The target is a SWIM-type domain-containing protein from the Asgard group.

Target sequence: MSLPSKEVKMLEKEELTQSDIEYFRSKYGKRFVRALRAVEEGRVLEFLFRPSETTKWIVQGKRRAYLVIPGVFCTCRSFYHSVVMEREVQMCYHLLAQAIAEARNQQKRVESTDAERRDMSAELRRTD

Starting minibinder: MLSPREKYHLAIRFLEELGVTPREMRRLLRRYGPDFAEHVVERAKTEEEIRRFVERFIREHLQ

Here is the predicted structure of the unmutated complex.
């Protein structure tokens, strides 16, 4: 996971204080607000596919689902534009949402099959 | 020891050092981004392995 240990420890607390929220808003800006909303709305999903036991992280957006490789990669346009090409930010909000959800154990866990994973593969791997 | 994130950013840096233009980078990442990232994170362990993978990736997809 790519968030600093300090931030992970803050997120692991039972409740985030106003001071914690101010810290994250200062560092991550509107991406933190959007990410926290995604978590609260149950849009961060951790799929486990059987029998392979492959795990995939998905963040649901309004128009599509985005594949997230924790701390590394997201299929969203902001990742390509702002993180990779322009290097303006370190994370898109989908990556941040996945990290928040995992640290707080707020992701929805979905069990599925490898057959369904293969059917979903094209959509999960599309990038904007 | 390189983290998954450090490996990915190093791989991107190697693409740039080896002459991949911004336009080519966008096309690569749109078409092959997930496969590229998964290989870098899961298969490559050292800087040398990352560089060799990136060189092969360029040859296979940009030449």
């Amino acid at each position: 996971m790519s968030l600093p240990s300090k931030e992970v420890k803050m997120l692991e607390k039972e409740e985030l204080t106003q001071s914690d929220i101010e810290y994250f808003r200062s560092k991550y800006g509107k991406r933190f607000v959007r990410a926290l909303r995604a978590v609260e709305e149950g849009r961060v999903l951790e799929f486990l596919f059987r029998p392979s036991e492959t795990t995939k992280w998905i963040v649901q957006g309004k128009r599509r689902a985005y594949l997230v490789i924790p701390g590394v990669f997201c299929t969203c346009r902001s990742f390509y534009h702002s993180v990779v090409m322009e290097r303006e930010v370190q994370m898109c909000y989908h990556l941040l949402a996945q990290a928040i959800a995992e640290a707080r154990n707020q992701q929805k866990r979905v069990e599925s099959t490898d057959a369904e994973r293969r059917d979903m593969s094209a959509e999960l791997r599309r990038t904007d | 020891m390189l983290s998954p994130r450090e490996k990915y950013h190093l791989a991107i840096r190697f693409l740039e050092e080896l002459g991949v233009t911004p336009r080519e980078m966008r096309r690569l990442l749109r078409r092959y981004g997930p496969d590229f990232a998964e290989h870098v994170v899961e298969r490559a362990k050292t800087e040398e392995e990352i560089r060799r993978f990136v060189e092969r990736f360029i040859r296979e997809h940009l030449q």

All structures and binding effects described here are predicted by computation, and none has been measured.

The first variant, R5F/Y8E/E16Y, ranks far worse than the start, which remains the working design. The binder's Arg5 originally hydrogen-bonds to target Gln90, its Tyr8 rests against target Val72, Phe73 and Phe79, and its Glu16 forms a salt bridge with target Arg87. The variant has no reliable pose, plausibly because it puts a charge in a hydrophobic patch while giving up polar pairings.

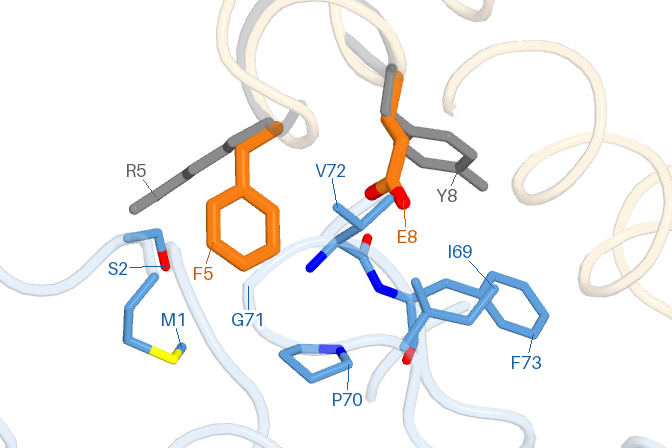
R5F and Y8E overlaid on the earlier pose near target Ser2, Val72 and Phe73, with old side chains gray, new ones orange and target residues blue. Each close-up shows one of several predicted models, with close polar atoms joined by dashes; the text counts only contacts that most of the models share.

With Y8F/G33F/P34I, predicted affinity falls. Beforehand, binder Gly33 grazes target Phe73 and binder Pro34 sits against target Leu67, Phe73 and Arg125. The variant cannot be placed with confidence, perhaps because position 33 has no room for a ring.

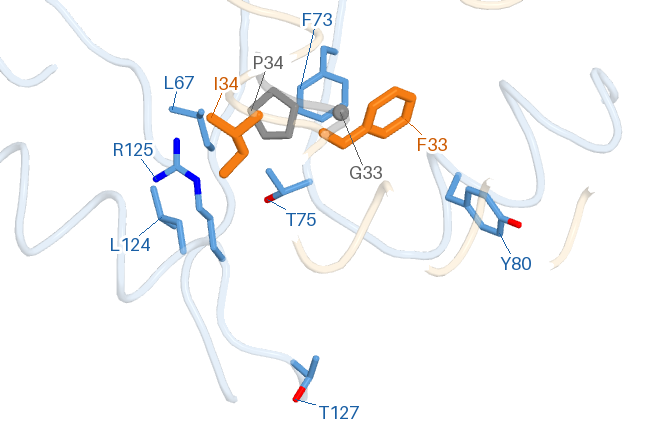
P34I and G33F near target Leu67, Phe73 and Arg125.

R30F/P34I/I58V is predicted to bind far more tightly and becomes the working design. On binder helix 2, Arg30 only brushes the target, whereas Phe30 lies against target Arg77, Tyr80 and Asp128. Ile34 keeps proline's contact with target Arg125 and trades Leu67 and Phe73 for Thr75, while the backbone of binder Pro22 gains a hydrogen bond to target Tyr80. Position 58, on helix 3, stays off the interface, so better packing along helix 2 is the likelier cause.

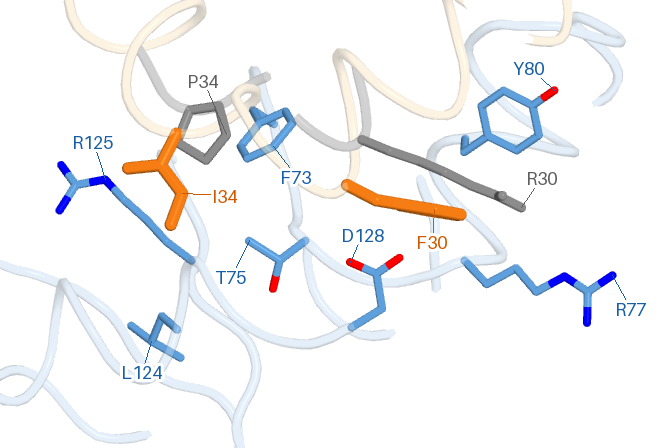
P34I and R30F with target Thr75, Arg77, Tyr80 and Arg125.

The calculation strongly disfavors I12N/R13L/E38D and finds no dependable pose. Asparagine puts a polar group where binder Ile12 meets target Val84, and aspartate may be too short to preserve Glu38's salt bridge to target Lys56. Binder Arg13 has no stable contact to lose.

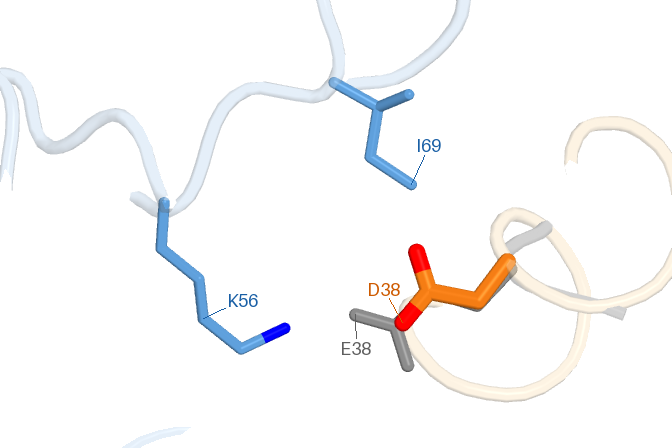
E38D overlaid on the earlier pose beside target Lys56 and Ile69.

Predicted affinity falls sharply for L29E/F30R/D35P, whose placement is uncertain. A charge replaces binder Leu29, which nestles against target Tyr80 and Val84. The binder also gives up its Phe30 ring and the Asp35 that pairs with target Arg125, and the new proline may distort helix 2.

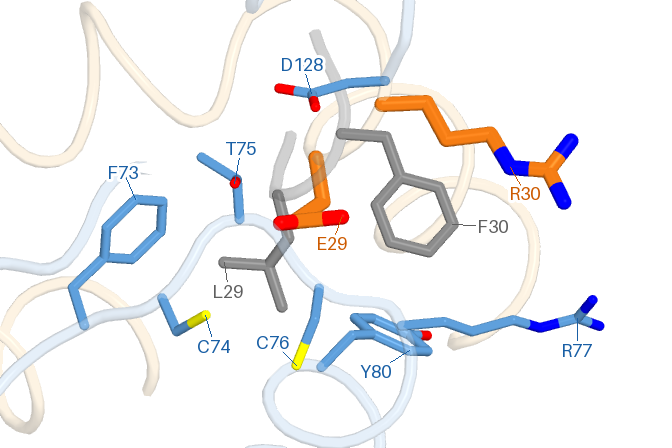
F30R and L29E near target Phe73, Arg77 and Tyr80.

Y8F/E42T/A44E ranks better and is carried forward. On helix 1, Phe8 meets target Val72, Phe73 and Phe79 just as tyrosine does, and shedding the hydroxyl may suit that nonpolar patch. Binder Glu38 also picks up contact with target Ile69. Positions 42 and 44 have no lasting target contact before or after, although an indirect contribution is possible.

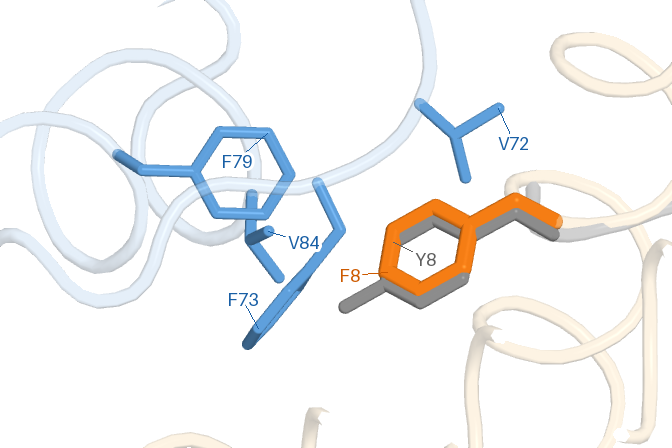
Y8F among target Val72, Phe73, Phe79 and Val84.

D35G/A37M/V41L is predicted to bind much more weakly. In the working design, Ala37 and Val41 face target Phe73 and Val72, respectively. The variant yields no trustworthy pose, but larger side chains could hold helix 2 away from this strand. Glycine also removes the binder's salt bridge to target Arg125.

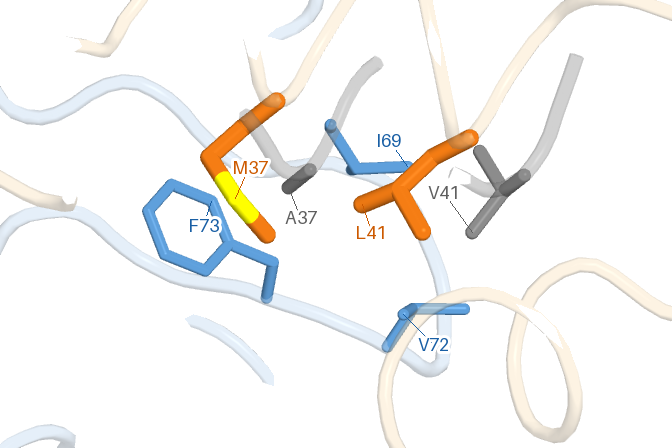
V41L and A37M opposite target Ile69, Val72 and Phe73.

R26E/G33F/R43E ranks far worse. Binder Arg26 leans on target Tyr80 close to the like charge of Arg77, so glutamate would seem a reasonable fit, and binder Arg43 is off the interface. No pose emerges clearly. Suspicion falls on Phe33, which again puts bulk where glycine skims target Phe73.

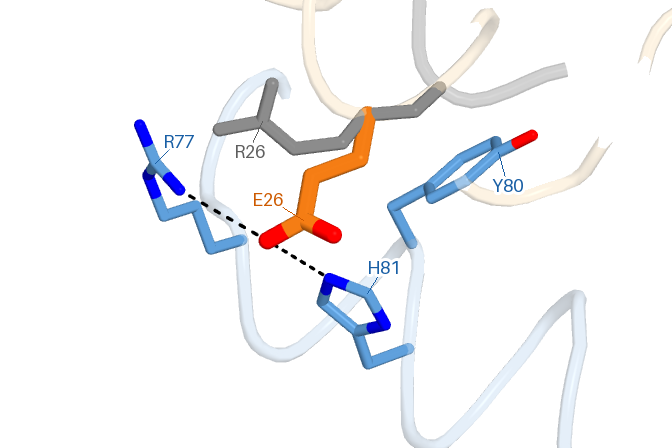
R26E beside target Arg77, Tyr80 and His81.

Predicted affinity rises with D35G/V41A/K45M, the new working design. Ala41 still reaches target Val72, binder Phe8 adds target Val84, and loop position 45 remains out of contact. The gain comes despite losing Asp35's salt bridge to target Arg125 and Phe30's packing against target Arg77. The smaller side chain at 41 may let the binder settle differently against the hydrophobic surface.

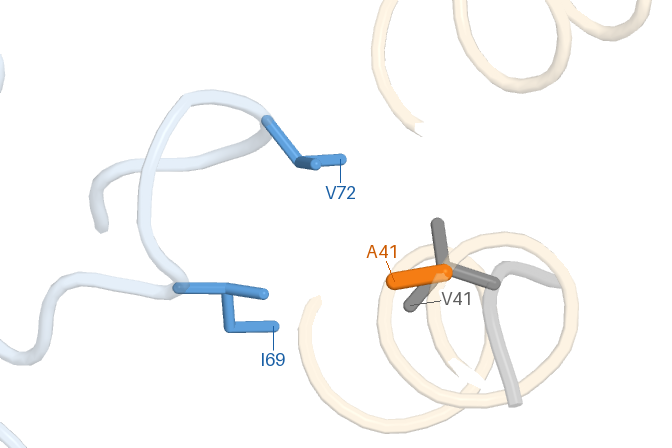
V41A next to target Ile69 and Val72.

F30E/G33D/E38N is heavily disfavored, and its binding mode is unresolved. Binder Phe30 has no stable contact by now, but Asn38 lacks the charge that pairs Glu38 with target Lys56. Asp33 would also bring a carboxylate close to the ring of target Phe73, probably a poor match.

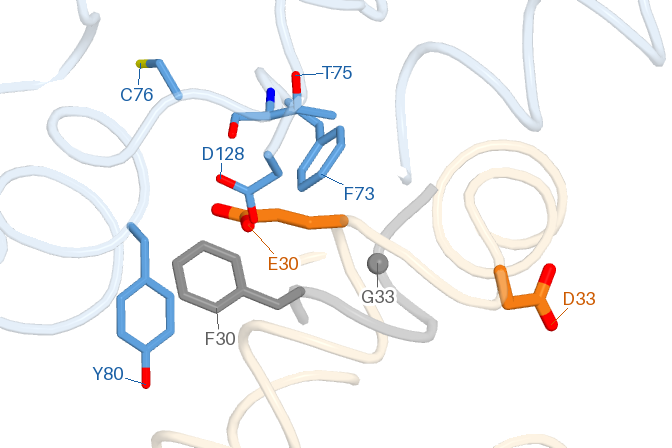
F30E and G33D near target Phe73, Thr75 and Tyr80.

For R26M/I34Q/E38A, the prediction is weaker binding. Met26 removes the like charge near target Arg77 and lies against target Tyr80, while binder Met25 and Phe30 gain contacts with target Tyr80 and Arg77, respectively. However, Gln34 keeps target Leu67 but loses Thr75, and Ala38 forfeits the bridge to target Lys56 and hardly reaches Ile69. These losses appear to outweigh the added packing.

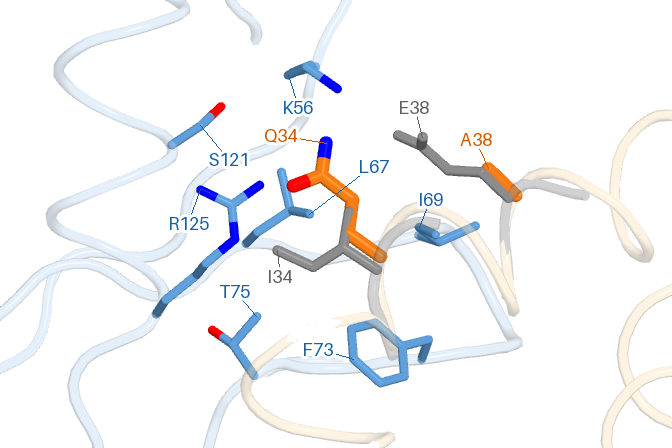
I34Q and E38A with target Lys56, Leu67, Ile69 and Thr75.

R5P/M25K/F30L ranks much worse. Pro5 touches target Gly71 and Val72 but cannot replace arginine's hydrogen bonds to the backbone of target Ser2 and Gly71. Lys25 retains methionine's contact with target Met85 and adds Val84, yet brings a positive charge near target Arg87. Either swap could be costly, and binder Phe8 also loses target Val84. Position 30 stays disengaged.

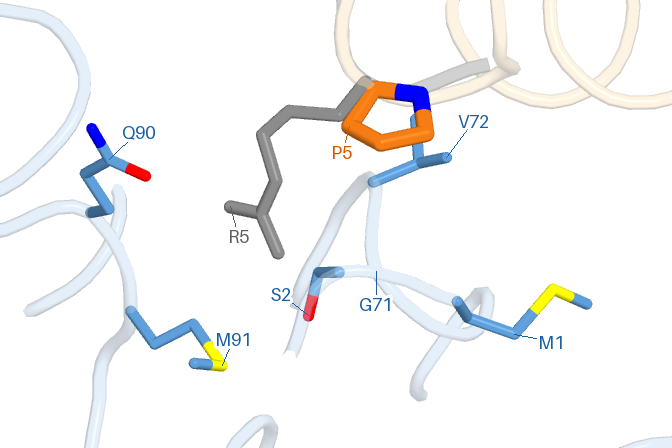
R5P near target Ser2, Gly71, Val72 and Gln90.

F8Y/I34P/A41V restores three starting residues, and predicted affinity falls steeply. The swaps alter the binder's packing on the target's Phe73 and Phe79 patch, on Leu67 and Thr75, and on Val72. No credible pose remains. The result supports Phe8, Ile34 and Ala41 as a group without separating their contributions.

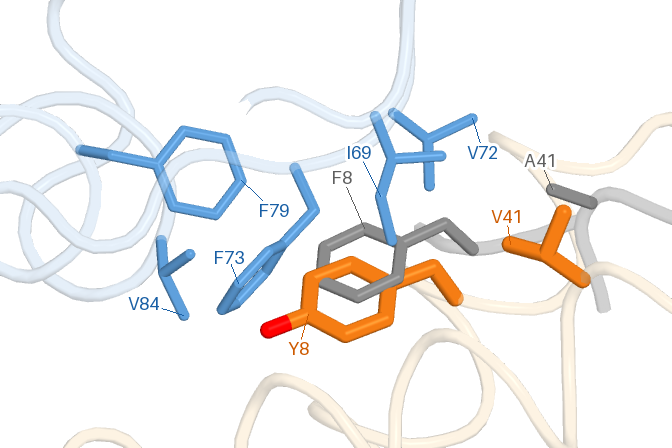
F8Y and A41V with target Val72, Phe73, Phe79 and Val84.

E16R/E38I/A41V is predicted to bind far more weakly. Arg16 hydrogen-bonds to the backbone of target Val84, but turns the salt bridge with target Arg87 into a meeting of like charges. Ile38 loses the bridge to target Lys56 and only skims Ile69. Val41 adds target Ile69 to its Val72 contact, while binder Phe8 slips off target Val84. Lost charge pairing is a likely cause.

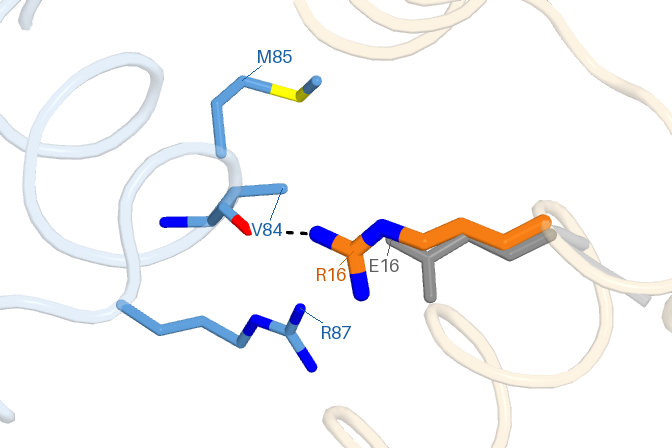
E16R beside target Val84, Met85 and Arg87.

The calculation strongly disfavors L29N/I34Q/A41S. Asn29 holds target Tyr80 but loses Val84, Gln34 exchanges target Thr75 for Phe73, and Ser41 scarcely reaches target Val72. Binder Ala37 gains target Ile69 and Val72, but binder Phe8 loses target Val84. Polar side chains seem to serve this face of helix 2 poorly.

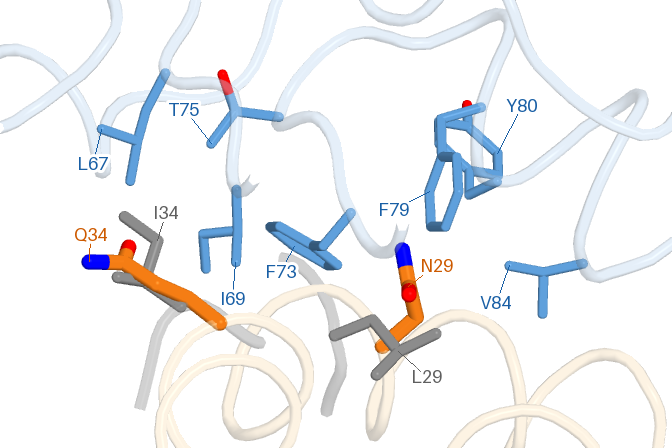
I34Q and L29N near target Leu67, Phe73, Tyr80 and Val84.

L29H/F30R/I34G ranks far worse, with no convincing placement. Histidine replaces the leucine that covers target Tyr80 and Val84, glycine removes the side chain that meets target Leu67 and Thr75, and arginine replaces an unengaged Phe30. Weaker hydrophobic packing and a more flexible helix are both plausible explanations.

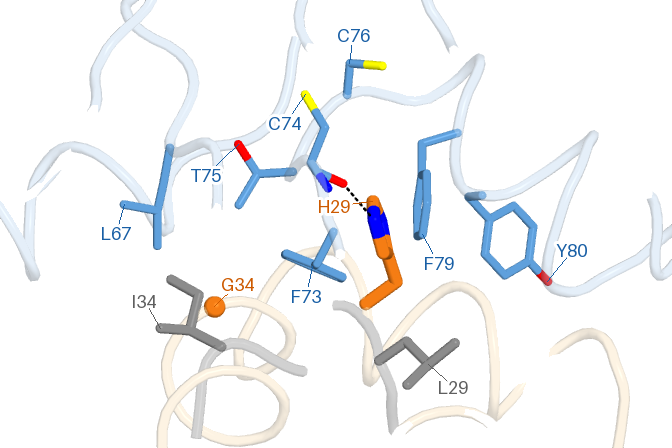
L29H and I34G with target Leu67, Phe73, Thr75 and Tyr80.

With R26E/L29H/F30R, predicted affinity falls by a wide margin. Glu26 converts the like-charge approach to target Arg77 into a salt bridge and touches target Tyr80. His29 meets target Phe73, Thr75 and Tyr80 and hydrogen-bonds to the backbone of Cys74 and Cys76, while Arg30 just grazes target Arg125. These contacts do not explain the drop, though burying histidine and losing leucine's contact with target Val84 may contribute.

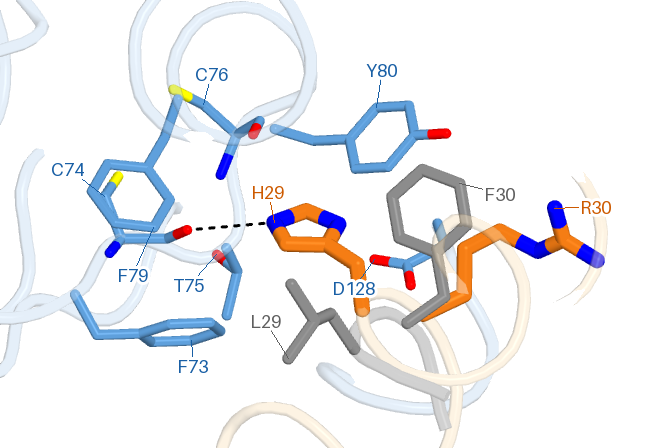
L29H and F30R near target Cys74, Thr75, Cys76 and Tyr80.

The best design overall is the D35G/V41A/K45M variant, which inherits R30F/P34I/I58V and Y8F/E42T/A44E. It ranks far better than the start, and its interface is predicted with confidence.

Final sequence: MLSPREKFHLAIRFLEELGVTPREMRRLLFRYGIGFAEHVATREMTEEEIRRFVERFVREHLQ

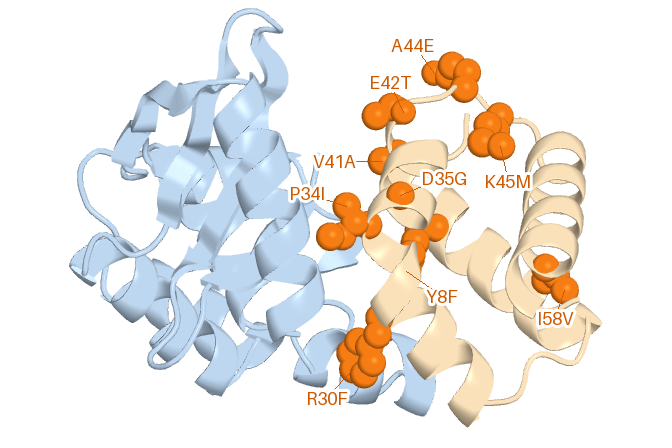
The final complex, with the target pale blue, the binder pale orange and side chains that differ from the start as orange spheres.

The predictions favor a binder with a hydrophobic face spanning helices 1 and 2, although every variant combines swaps, so preferences at single positions are inferences. The binder offers an aromatic Phe8 to target Val72, Phe73, Phe79 and Val84. Around it, nonpolar Ile12 and Leu29 cover target Val84, with Leu29 also on Tyr80. Binder Pro22 and Met25 meet target Met85, and binder Ile34 meets target Leu67 and Thr75. Small residues, as in Gly33, Ala37 and Ala41, appear to suit the stretch facing target Val72 and Phe73. Binder Phe30 arrives with the large gain but ends without a stable contact, so its role is uncertain.

Among polar positions, the calculation favors Glu16 opposite target Arg87, Glu38 opposite target Lys56, and Arg5 donating hydrogen bonds to the target backbone, whereas the salt bridge from binder position 35 appears dispensable. It disfavors variants that put charge at 8, polar residues at 12 or 29, bulk at 33, 37 or 41, or positive charge near target Arg87. New hydrogen bonds and salt bridges do not by themselves raise predicted affinity when the hydrophobic face is disturbed.